# Redesigning a minibinder against an MmcB-related protein

The target was a protein from Alphaproteobacteria related to the DNA repair protein MmcB. Its binding site lay across a set of strands and neighboring loops, and the binder was a helical miniprotein of 64 residues. None of these binders was made or assayed; all structures and binding effects are predictions.

Target sequence: MPADKAAILERMENNLDLSPVDLAELSGCGPCRPEATLAICRGTARFLRSLNLACVLEFPLPSGRRADIAALGPKGEFWIIEVKSSLEDFRVDRKWQEYRQHCDRLFFSVAIEFPQEVLPPDAGLVVADAYGGQLLRPAPEHRLSAHTRKALTLRFARLAAARCHASIDPPAFAP

Starting binder sequence: MSLVEEILANAEKQIKEGPGFAPFQAKVALKEIKKLPEEEQKINYKKLAEFLEKAARELAEAAQ

The two are predicted to dock like this:
């Protein structure tokens, strides 16, 4: 039972005047991505594209986790950006540090209203809305080994190609 | 370059692609300015005003 998700929603519905957008932010732990997370992802990816980075959303890592955004630069720079739509979204993720071994730089991306001071100061910080973003803090670099870079770049390329092909030649039944 | 200066320089590049991006960028810059000591706030409000003037000119050009 995901008791902490249910308990959070019950407390908020009983104790706070929350909009549907606020409740969507708290439900980021559920099976579907809330609208706030999708908006931040969209604006973040647009910002990253303006920096000449190619983006893939929901990137599967060798660890079995999925990064919200993986970004690949023209010289093989590989970044992971984790979107946090609410404080509770951040607090329940006790394994975000594991992403460091799969990227050169790790960023959090949040809405402008997010309490930024709770985020780790040793990761980068992006602020975004549905239409764009801005870098607030550069990320420290943890350079990937040549072996890991090759593996992640190949995974990125194959996933991107498969998704591009599916969008051009979709199956007869929607997947 | 200070953080606010970096934010505004980046924002100037973005408004060339669409001046409608100016309100978000201004909001981000203002929030960071308010974190600064009072003396630095005054200097940076001037820089923000200059950005907003550029954004207004981009909007005017888009309307022609």
């Amino acid at each position: 039972m995901p008791a902490d998700k249910a308990a959070i929603l019950e407390r908020m519905e009983n104790n706070l005047d929350l909009s549907p957008v606020d409740l969507a932010e708290l439900s980021g732990c559920g099976p579907c991505r809330p609208e706030a997370t999708l908006a931040i992802c969209r604006g973040t990816a647009r910002f990253l594209r303006s920096l000449n980075l190619a983006c893939v959303l929901e990137f599967p890592l060798p660890s079995g986790r999925r990064a919200d955004i993986a970004a690949l630069g023209p010289k093989g720079e590989f970044w992971i950006i984790e979107v946090k739509s609410s404080l509770e979204d951040f607090r329940v993720d006790r394994k975000w540090q594991e992403y460091r071994q799969h990227c050169d730089r790790l960023f959090f991306s949040v809405a402008i209203e997010f309490p930024q001071e709770v985020l780790p100061p040793d990761a980068g910080l992006v602020v975004a809305d549905a239409y764009g973003g801005q870098l607030l803090r550069p990320a420290p670099e943890h350079r990937l080994s040549a072996h890991t870079r090759k593996a992640l770049t190949l995974r990125f390329a194959r996933l991107a190609a498969a998704r591009c092909h599916a969008s051009i030649d979709p199956p007869a039944f929607a997947p | 370059m200070s953080l606010v200066e970096e934010i505004l320089a980046n924002a100037e590049k973005q408004i060339k692609e669409g001046p409608g991006f100016a309100p978000f960028q201004a909001k981000v810059a203002l929030k960071e300015i308010k974190k600064l000591p009072e003396e630095e706030q005054k200097i940076n409000y001037k820089k923000l005003a200059e950005f907003l003037e550029k954004a207004a000119r981009e909007l005017a050009e888009a309307a022609q």

The target offered nonpolar side chains at Ile112, Val127 and Leu136, a loop bearing Tyr131, and a polar amide at Gln134. The binder's first helix lay against target residues Gly133, Gln134 and Leu136, while its second spanned the site from Tyr131 to Ile112 and Leu136. Each mutant carried one change and was compared with the parent sequence, meaning the best design up to that point.

## Q25N

In the model, Q25N rendered the binder no more or less sticky toward the target. Binder Gln25, in helix 2, formed a hydrogen bond with target Gln134. Asparagine carries the same amide on a shorter side chain and kept that bond, which probably explains the tolerance. The change was not retained.

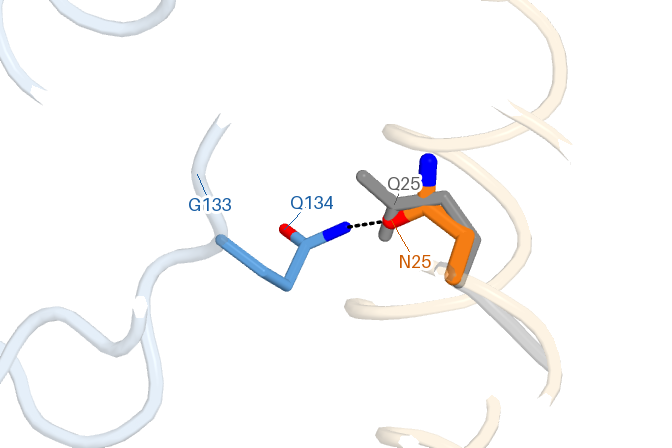
Q25N beside target Gly133 and Gln134, with the old side chain in gray, the new one in orange and target residues in blue. Only one of the repeated predictions is pictured each time, with dashes for its possible hydrogen bonds; a bond that most other predictions lack is treated as absent in the text.

## F24H

The F24H mutant showed reduced predicted binding. Binder Phe24, in helix 2, rested on target Val127, Ala128, Asp129 and Gly133, whereas the histidine mutant could not be placed reliably. A more polar ring may have been costlier to bury against this patch of small side chains and backbone. Phe24 was kept.

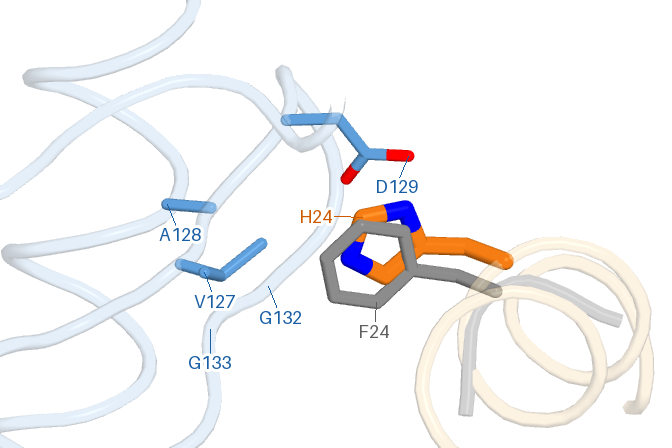
F24H with target Val127, Ala128, Asp129, Gly132 and Gly133.

## F21W

With F21W in the binder, the complex was predicted to be about as stable as before. Binder Phe21, in helix 2, lay against target Tyr131, and the larger tryptophan reached Gly132 as well. Meanwhile, binder Lys27 lost its contact with target Ile112, so gain and loss may have canceled. The parent sequence stood.

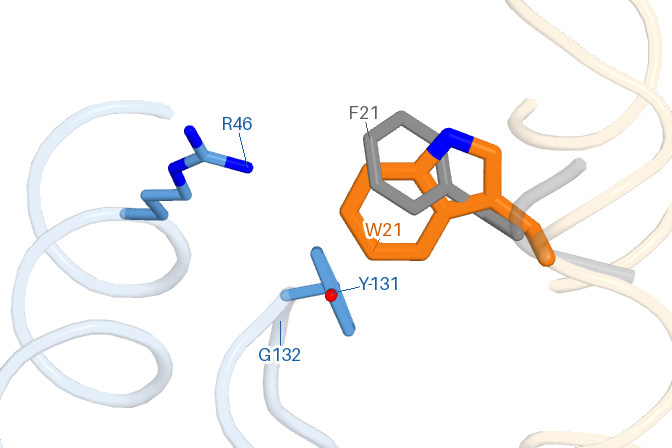
F21W with target Arg46, Tyr131 and Gly132.

## I7N

The I7N mutant was expected to bind more weakly than the parent sequence. Binder Ile7, in helix 1, packed against target Gln134 and Leu136 and made a backbone hydrogen bond with Gln134. The mutant gave no dependable pose, but a polar amide is plausibly a poor substitute for hydrocarbon next to a leucine. The change was discarded.

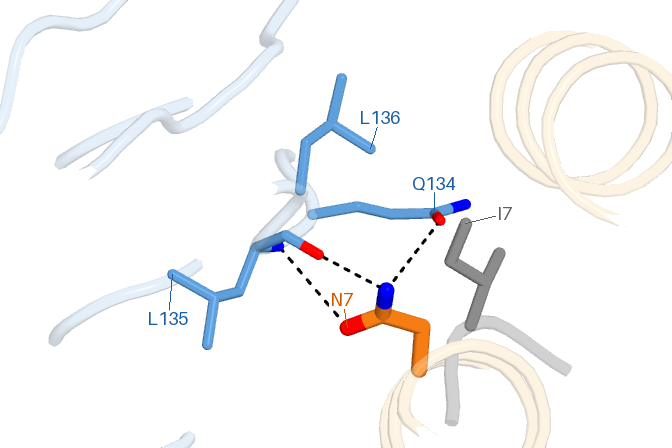
I7N with target Gln134, Leu135 and Leu136.

## F24V

F24V left the binder's modeled grip on the target about the same. Valine covered the same target residues as Phe24 and added a backbone hydrogen bond with Asp129. Binder Ala22 and Pro23 also settled against the target's Tyr131 loop, but binder Leu3 lost its packing on target Leu136, and binder Asn10 and Lys31 lost their hydrogen bonds to the target.

Taken with F24H, this trade suggested that nonpolar character mattered more at position 24 than an aromatic ring. The change was not carried forward.

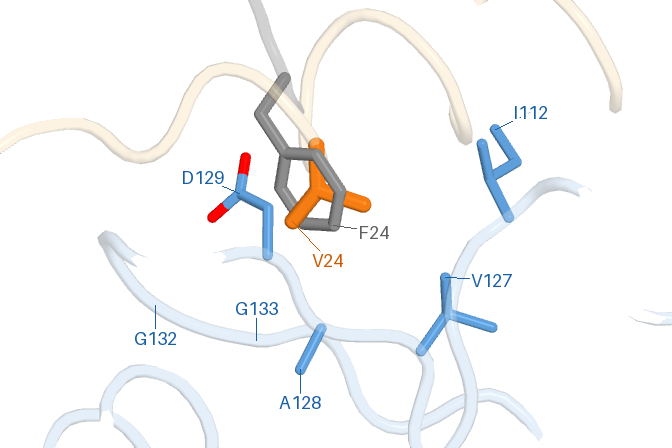
F24V with target Ile112, Val127, Ala128, Asp129, Gly132 and Gly133.

## Q14K

The Q14K mutant showed improved predicted binding. Binder Gln14, in helix 1, was hydrogen-bonded to the backbone of target Gly133, and lysine kept the same partner. A charged amine on a long, flexible chain may serve a backbone carbonyl better, although the contacts alone did not explain the gain. This mutant became the parent sequence.

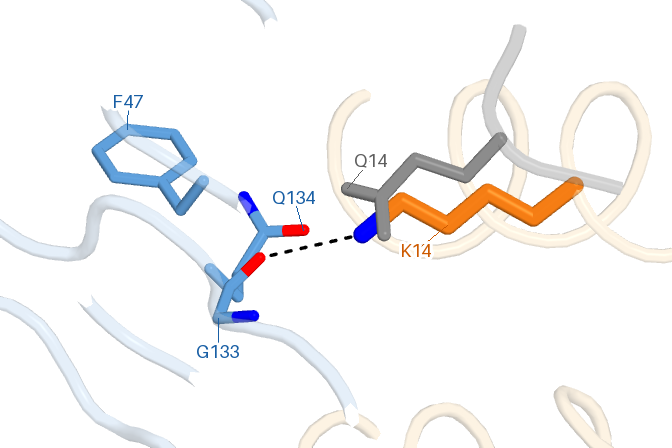
Q14K with target Phe47, Gly133 and Gln134.

## L3F

Once the binder acquired L3F, the computed complex was far less stable. Binder Leu3, near the start of helix 1, had nestled against target Leu136, and no reliable arrangement emerged with phenylalanine. Since both residues are hydrophobic, the likelier difficulty was the bulk or shape of the rigid ring. Leu3 stayed.

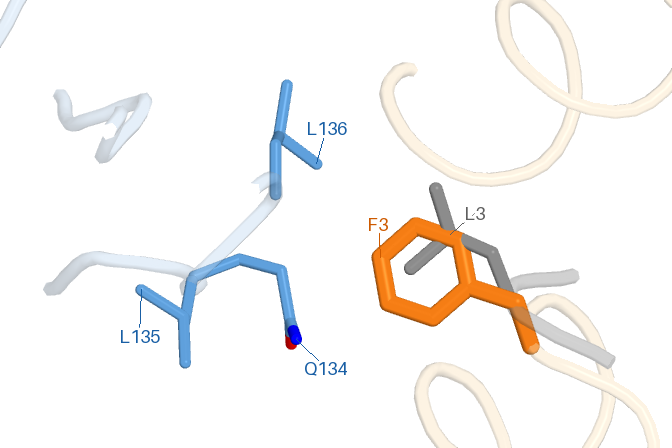
L3F with target Gln134, Leu135 and Leu136.

## Q25T

Compared with the parent sequence, the Q25T mutant was expected to bind more weakly. Threonine preserved the hydrogen bond to target Gln134. In addition, binder Ile7 gained contact with target Leu136, and binder Phe21 with target Gly132 and Gln134, so the contacts did not account for the decline. Threonine lacks the amide shared by glutamine and asparagine, and its β-branched side chain suits helices poorly; either could have contributed. The change was dropped.

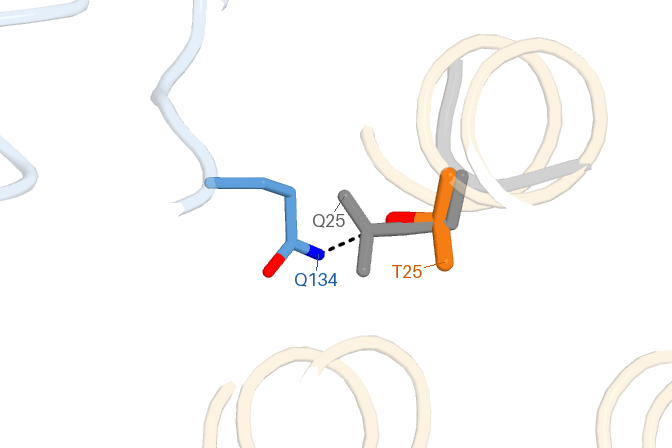
Q25T with target Gln134.

## L3G

L3G made the binder far less sticky toward the target in the model. Glycine removed the side chain that had met target Leu136, and the mutant's placement was uncertain. Glycine also tends to loosen helices. Together with L3F, the result suggested that position 3 needed a nonpolar side chain of about leucine's size and shape. The parent sequence was kept.

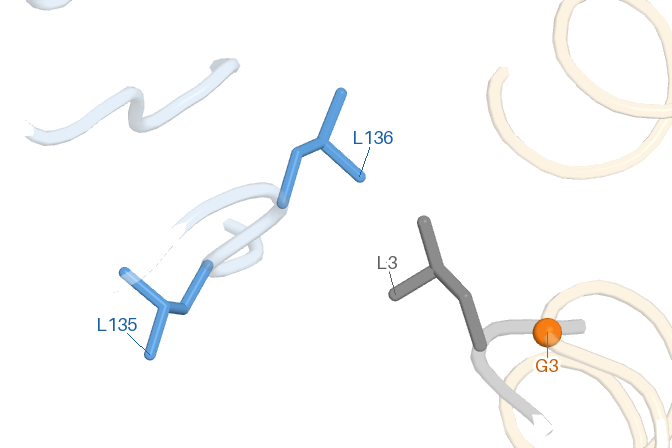
L3G with target Leu135 and Leu136.

## E32I

The E32I mutant showed reduced computed binding. Binder Glu32, in helix 2, leaned on target Leu136, as glutamate can through its methylene groups. Isoleucine might seem a natural partner for leucine, yet it yielded no trustworthy pose. The charged end of glutamate may have been useful here, and Glu32 was retained.

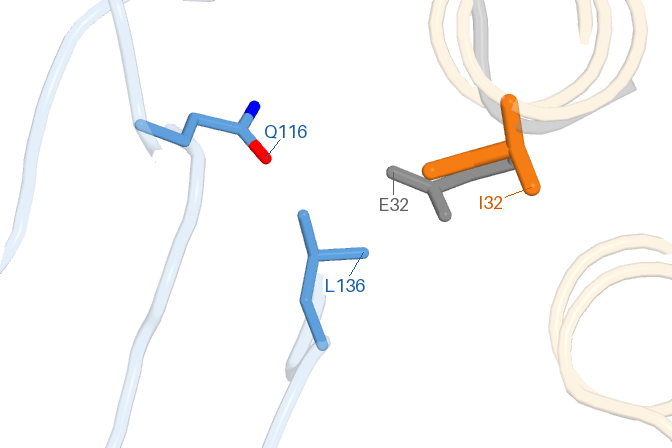
E32I with target Gln116 and Leu136.

## K31M

With K31M, the complex was predicted to remain about as stable as before. Binder Lys31, in helix 2, donated a hydrogen bond to the backbone of target Ile112. Methionine cannot do this with its side chain and instead lay against target Gln116, apparently an even exchange. The change was not adopted.

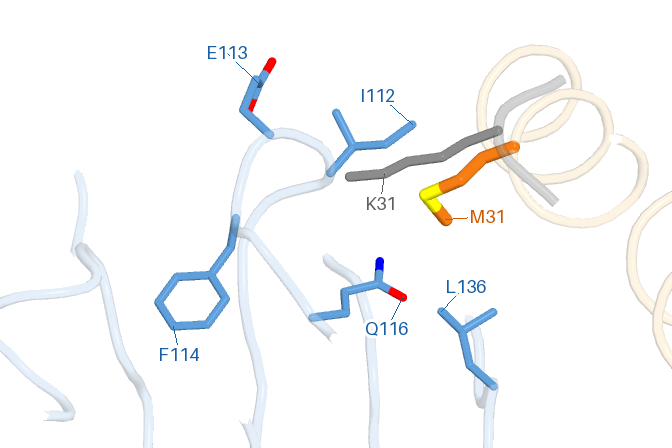
K31M with target Ile112, Glu113, Phe114, Gln116 and Leu136.

## N10L

The N10L mutant was expected to hold the target more weakly than the parent sequence did. Binder Asn10, in helix 1, formed a hydrogen bond with target Gln134, whereas leucine only grazed that residue. The change seemingly gave up a polar interaction without supplying useful packing in return. Asn10 was kept.

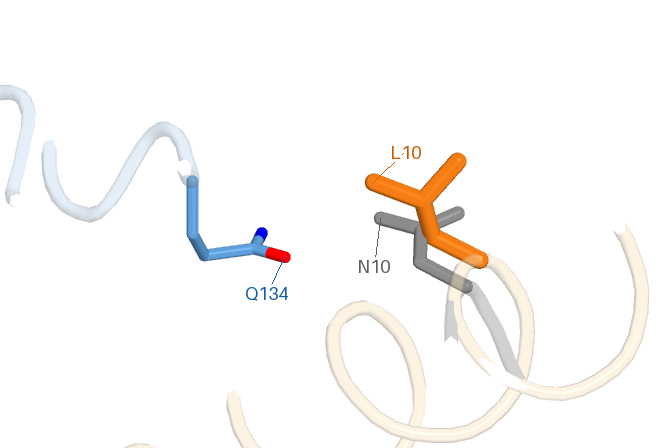
N10L with target Gln134.

## K27R

K27R made no clear difference to the binder's predicted stickiness. Binder Lys27, in helix 2, lay along target Ile112. Arginine maintained that contact and added a salt bridge to target Glu113. Such pairs often yield little at a protein surface, where water already solvates both charges, and that may have applied here. The parent sequence was unchanged.

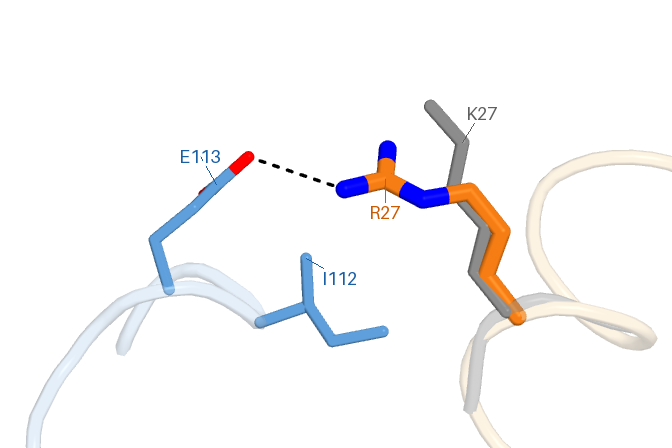
K27R with target Ile112 and Glu113.

## V28Y

The V28Y mutant showed greatly reduced predicted binding. Binder Val28, in helix 2, fitted against the hydrophobic target residues Ile112 and Val127. No convincing bound arrangement was found with tyrosine, whose large ring and polar hydroxyl probably could not be accommodated in a space suited to valine. The change was rejected.

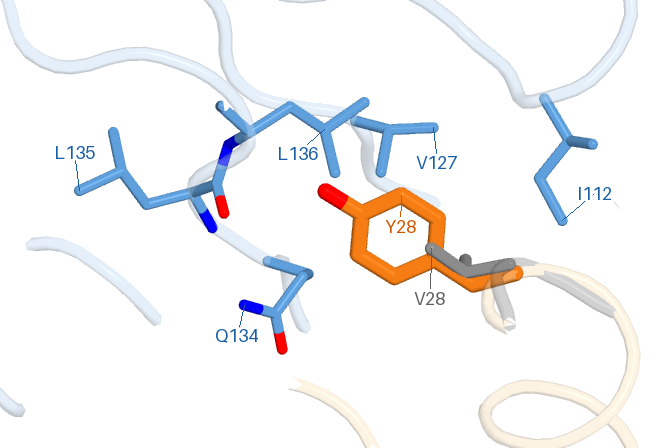
V28Y laid onto the earlier design's pose, with target Ile112, Val127, Gln134, Leu135 and Leu136.

## F21Y

When the binder acquired F21Y, the modeled complex became more stable. In the parent sequence, which now carried Q14K, binder Phe21 had no persistent contact with the target. Tyrosine packed against target Tyr131. Its hydroxyl may have helped the ring settle at a partly exposed position, whereas the extra bulk of tryptophan had brought no benefit in the starting design. F21Y joined Q14K in the parent sequence.

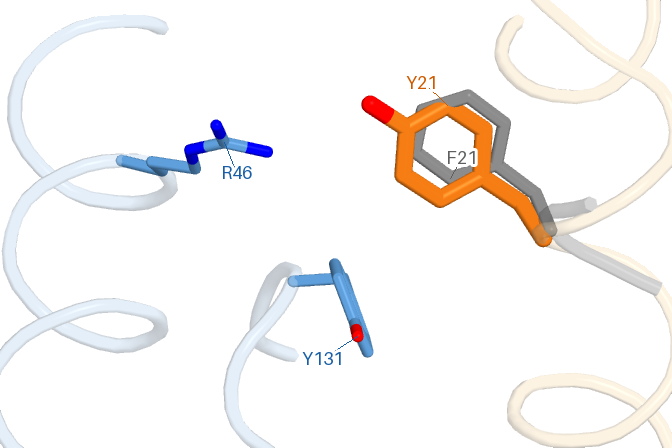
F21Y with target Arg46 and Tyr131.

## P23A

The P23A mutant was expected to bind far more tightly than the parent sequence. Neither proline nor alanine at this helix 2 position touched the target consistently. The new contacts appeared elsewhere: binder Glu6 formed a hydrogen bond with target Gln134, and binder Phe24 extended its packing to target Ile112 and Gly132.

Proline restricts the backbone and lacks an amide hydrogen, while alanine strongly favors a helix. The change may therefore have let helix 2 adjust and seat the neighboring Phe24 more fully. P23A was carried forward with Q14K and F21Y.

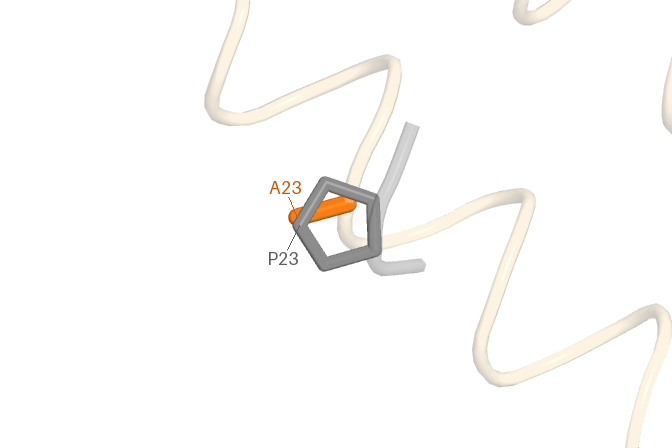
P23A, with no target residue near enough to be drawn.

## E32M

In the model, E32M rendered the binder less sticky toward the target. Methionine still rested on target Leu136, binder Val28 gained contact with target Gln134, and binder Lys31 gained a hydrogen bond to the backbone of target Phe114. However, binder Glu6 and Asn10 both lost their hydrogen bonds to target Gln134, which may have outweighed the gains. As with E32I, a nonpolar residue served less well than glutamate, and Glu32 remained.

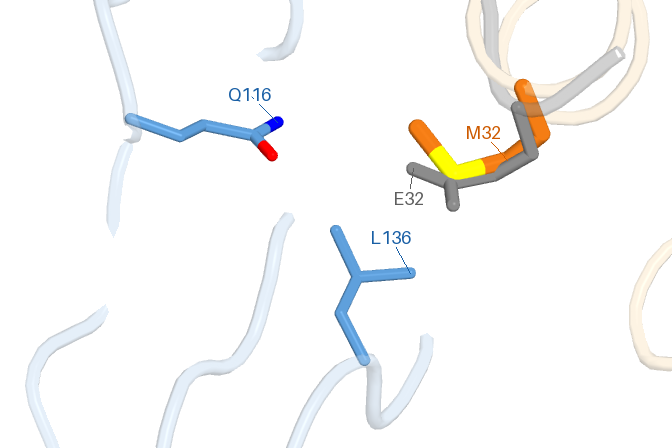
E32M with target Gln116 and Leu136.

## Q25H

The Q25H mutant showed sharply reduced predicted binding. In this parent sequence, binder Gln25 both packed against target Gln134 and hydrogen-bonded to it. Histidine merely brushed target Gly133 and Gln134, and the bond from binder Glu6 to Gln134 also disappeared. The rigid ring probably could not reproduce the geometry available to a glutamine or asparagine amide. The change was discarded.

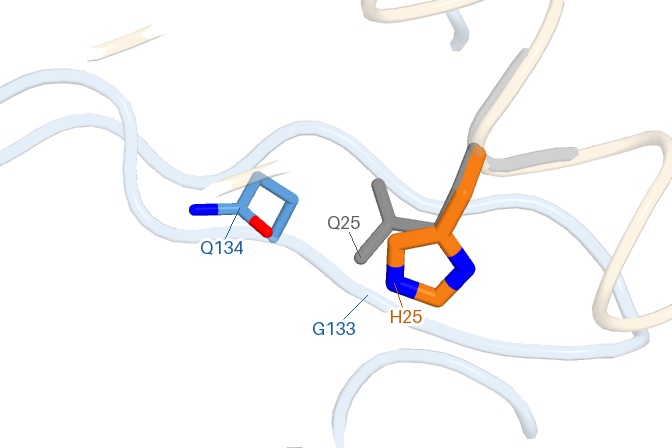
Q25H with target Gly133 and Gln134.

## Q14K+F21Y+P23A

The best design overall was Q14K+F21Y+P23A. It was predicted to bind far better than the starting design, and its interface was modeled with confidence.

Final binder sequence: MSLVEEILANAEKKIKEGPGYAAFQAKVALKEIKKLPEEEQKINYKKLAEFLEKAARELAEAAQ

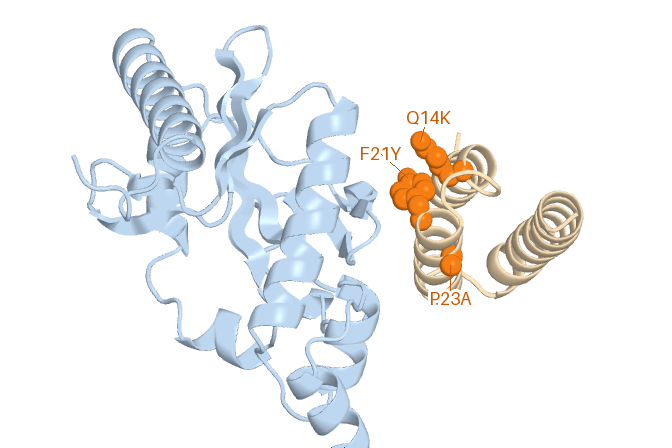
The whole final complex, with the target in pale blue, the binder in pale orange and the side chains of Q14K+F21Y+P23A as orange spheres.

## What the target wanted from a binder

The predictions favored a nonpolar center on helix 2. Binder Phe24 spread over the target strands around Val127 and Gly133, and binder Val28 met target Ile112 and Val127. Position 24 accepted a smaller hydrophobic residue but not histidine, while position 28 appeared to need a compact one. Nearby, tyrosine was preferred at binder position 21, against target Tyr131, and alanine was strongly preferred to proline at position 23, despite making no steady contact itself.

The polar center was target Gln134, which was hydrogen-bonded by binder Glu6, Asn10 and Gln25 and flanked by binder Ile7. Here the predictions favored amides at positions 10 and 25 and a hydrophobic side chain at position 7. They also favored leucine at position 3 and lysine at position 14, although neither was among the steady contacts of the final complex. Binder positions 27 and 31 were more permissive, accepting arginine and methionine, respectively, without clear gain.

The changes to avoid, by these predictions, were aromatic rings at binder positions 3 and 28, glycine at 3, polar replacements at 7 and 24, threonine or histidine at 25, and nonpolar replacements for Asn10 or Glu32.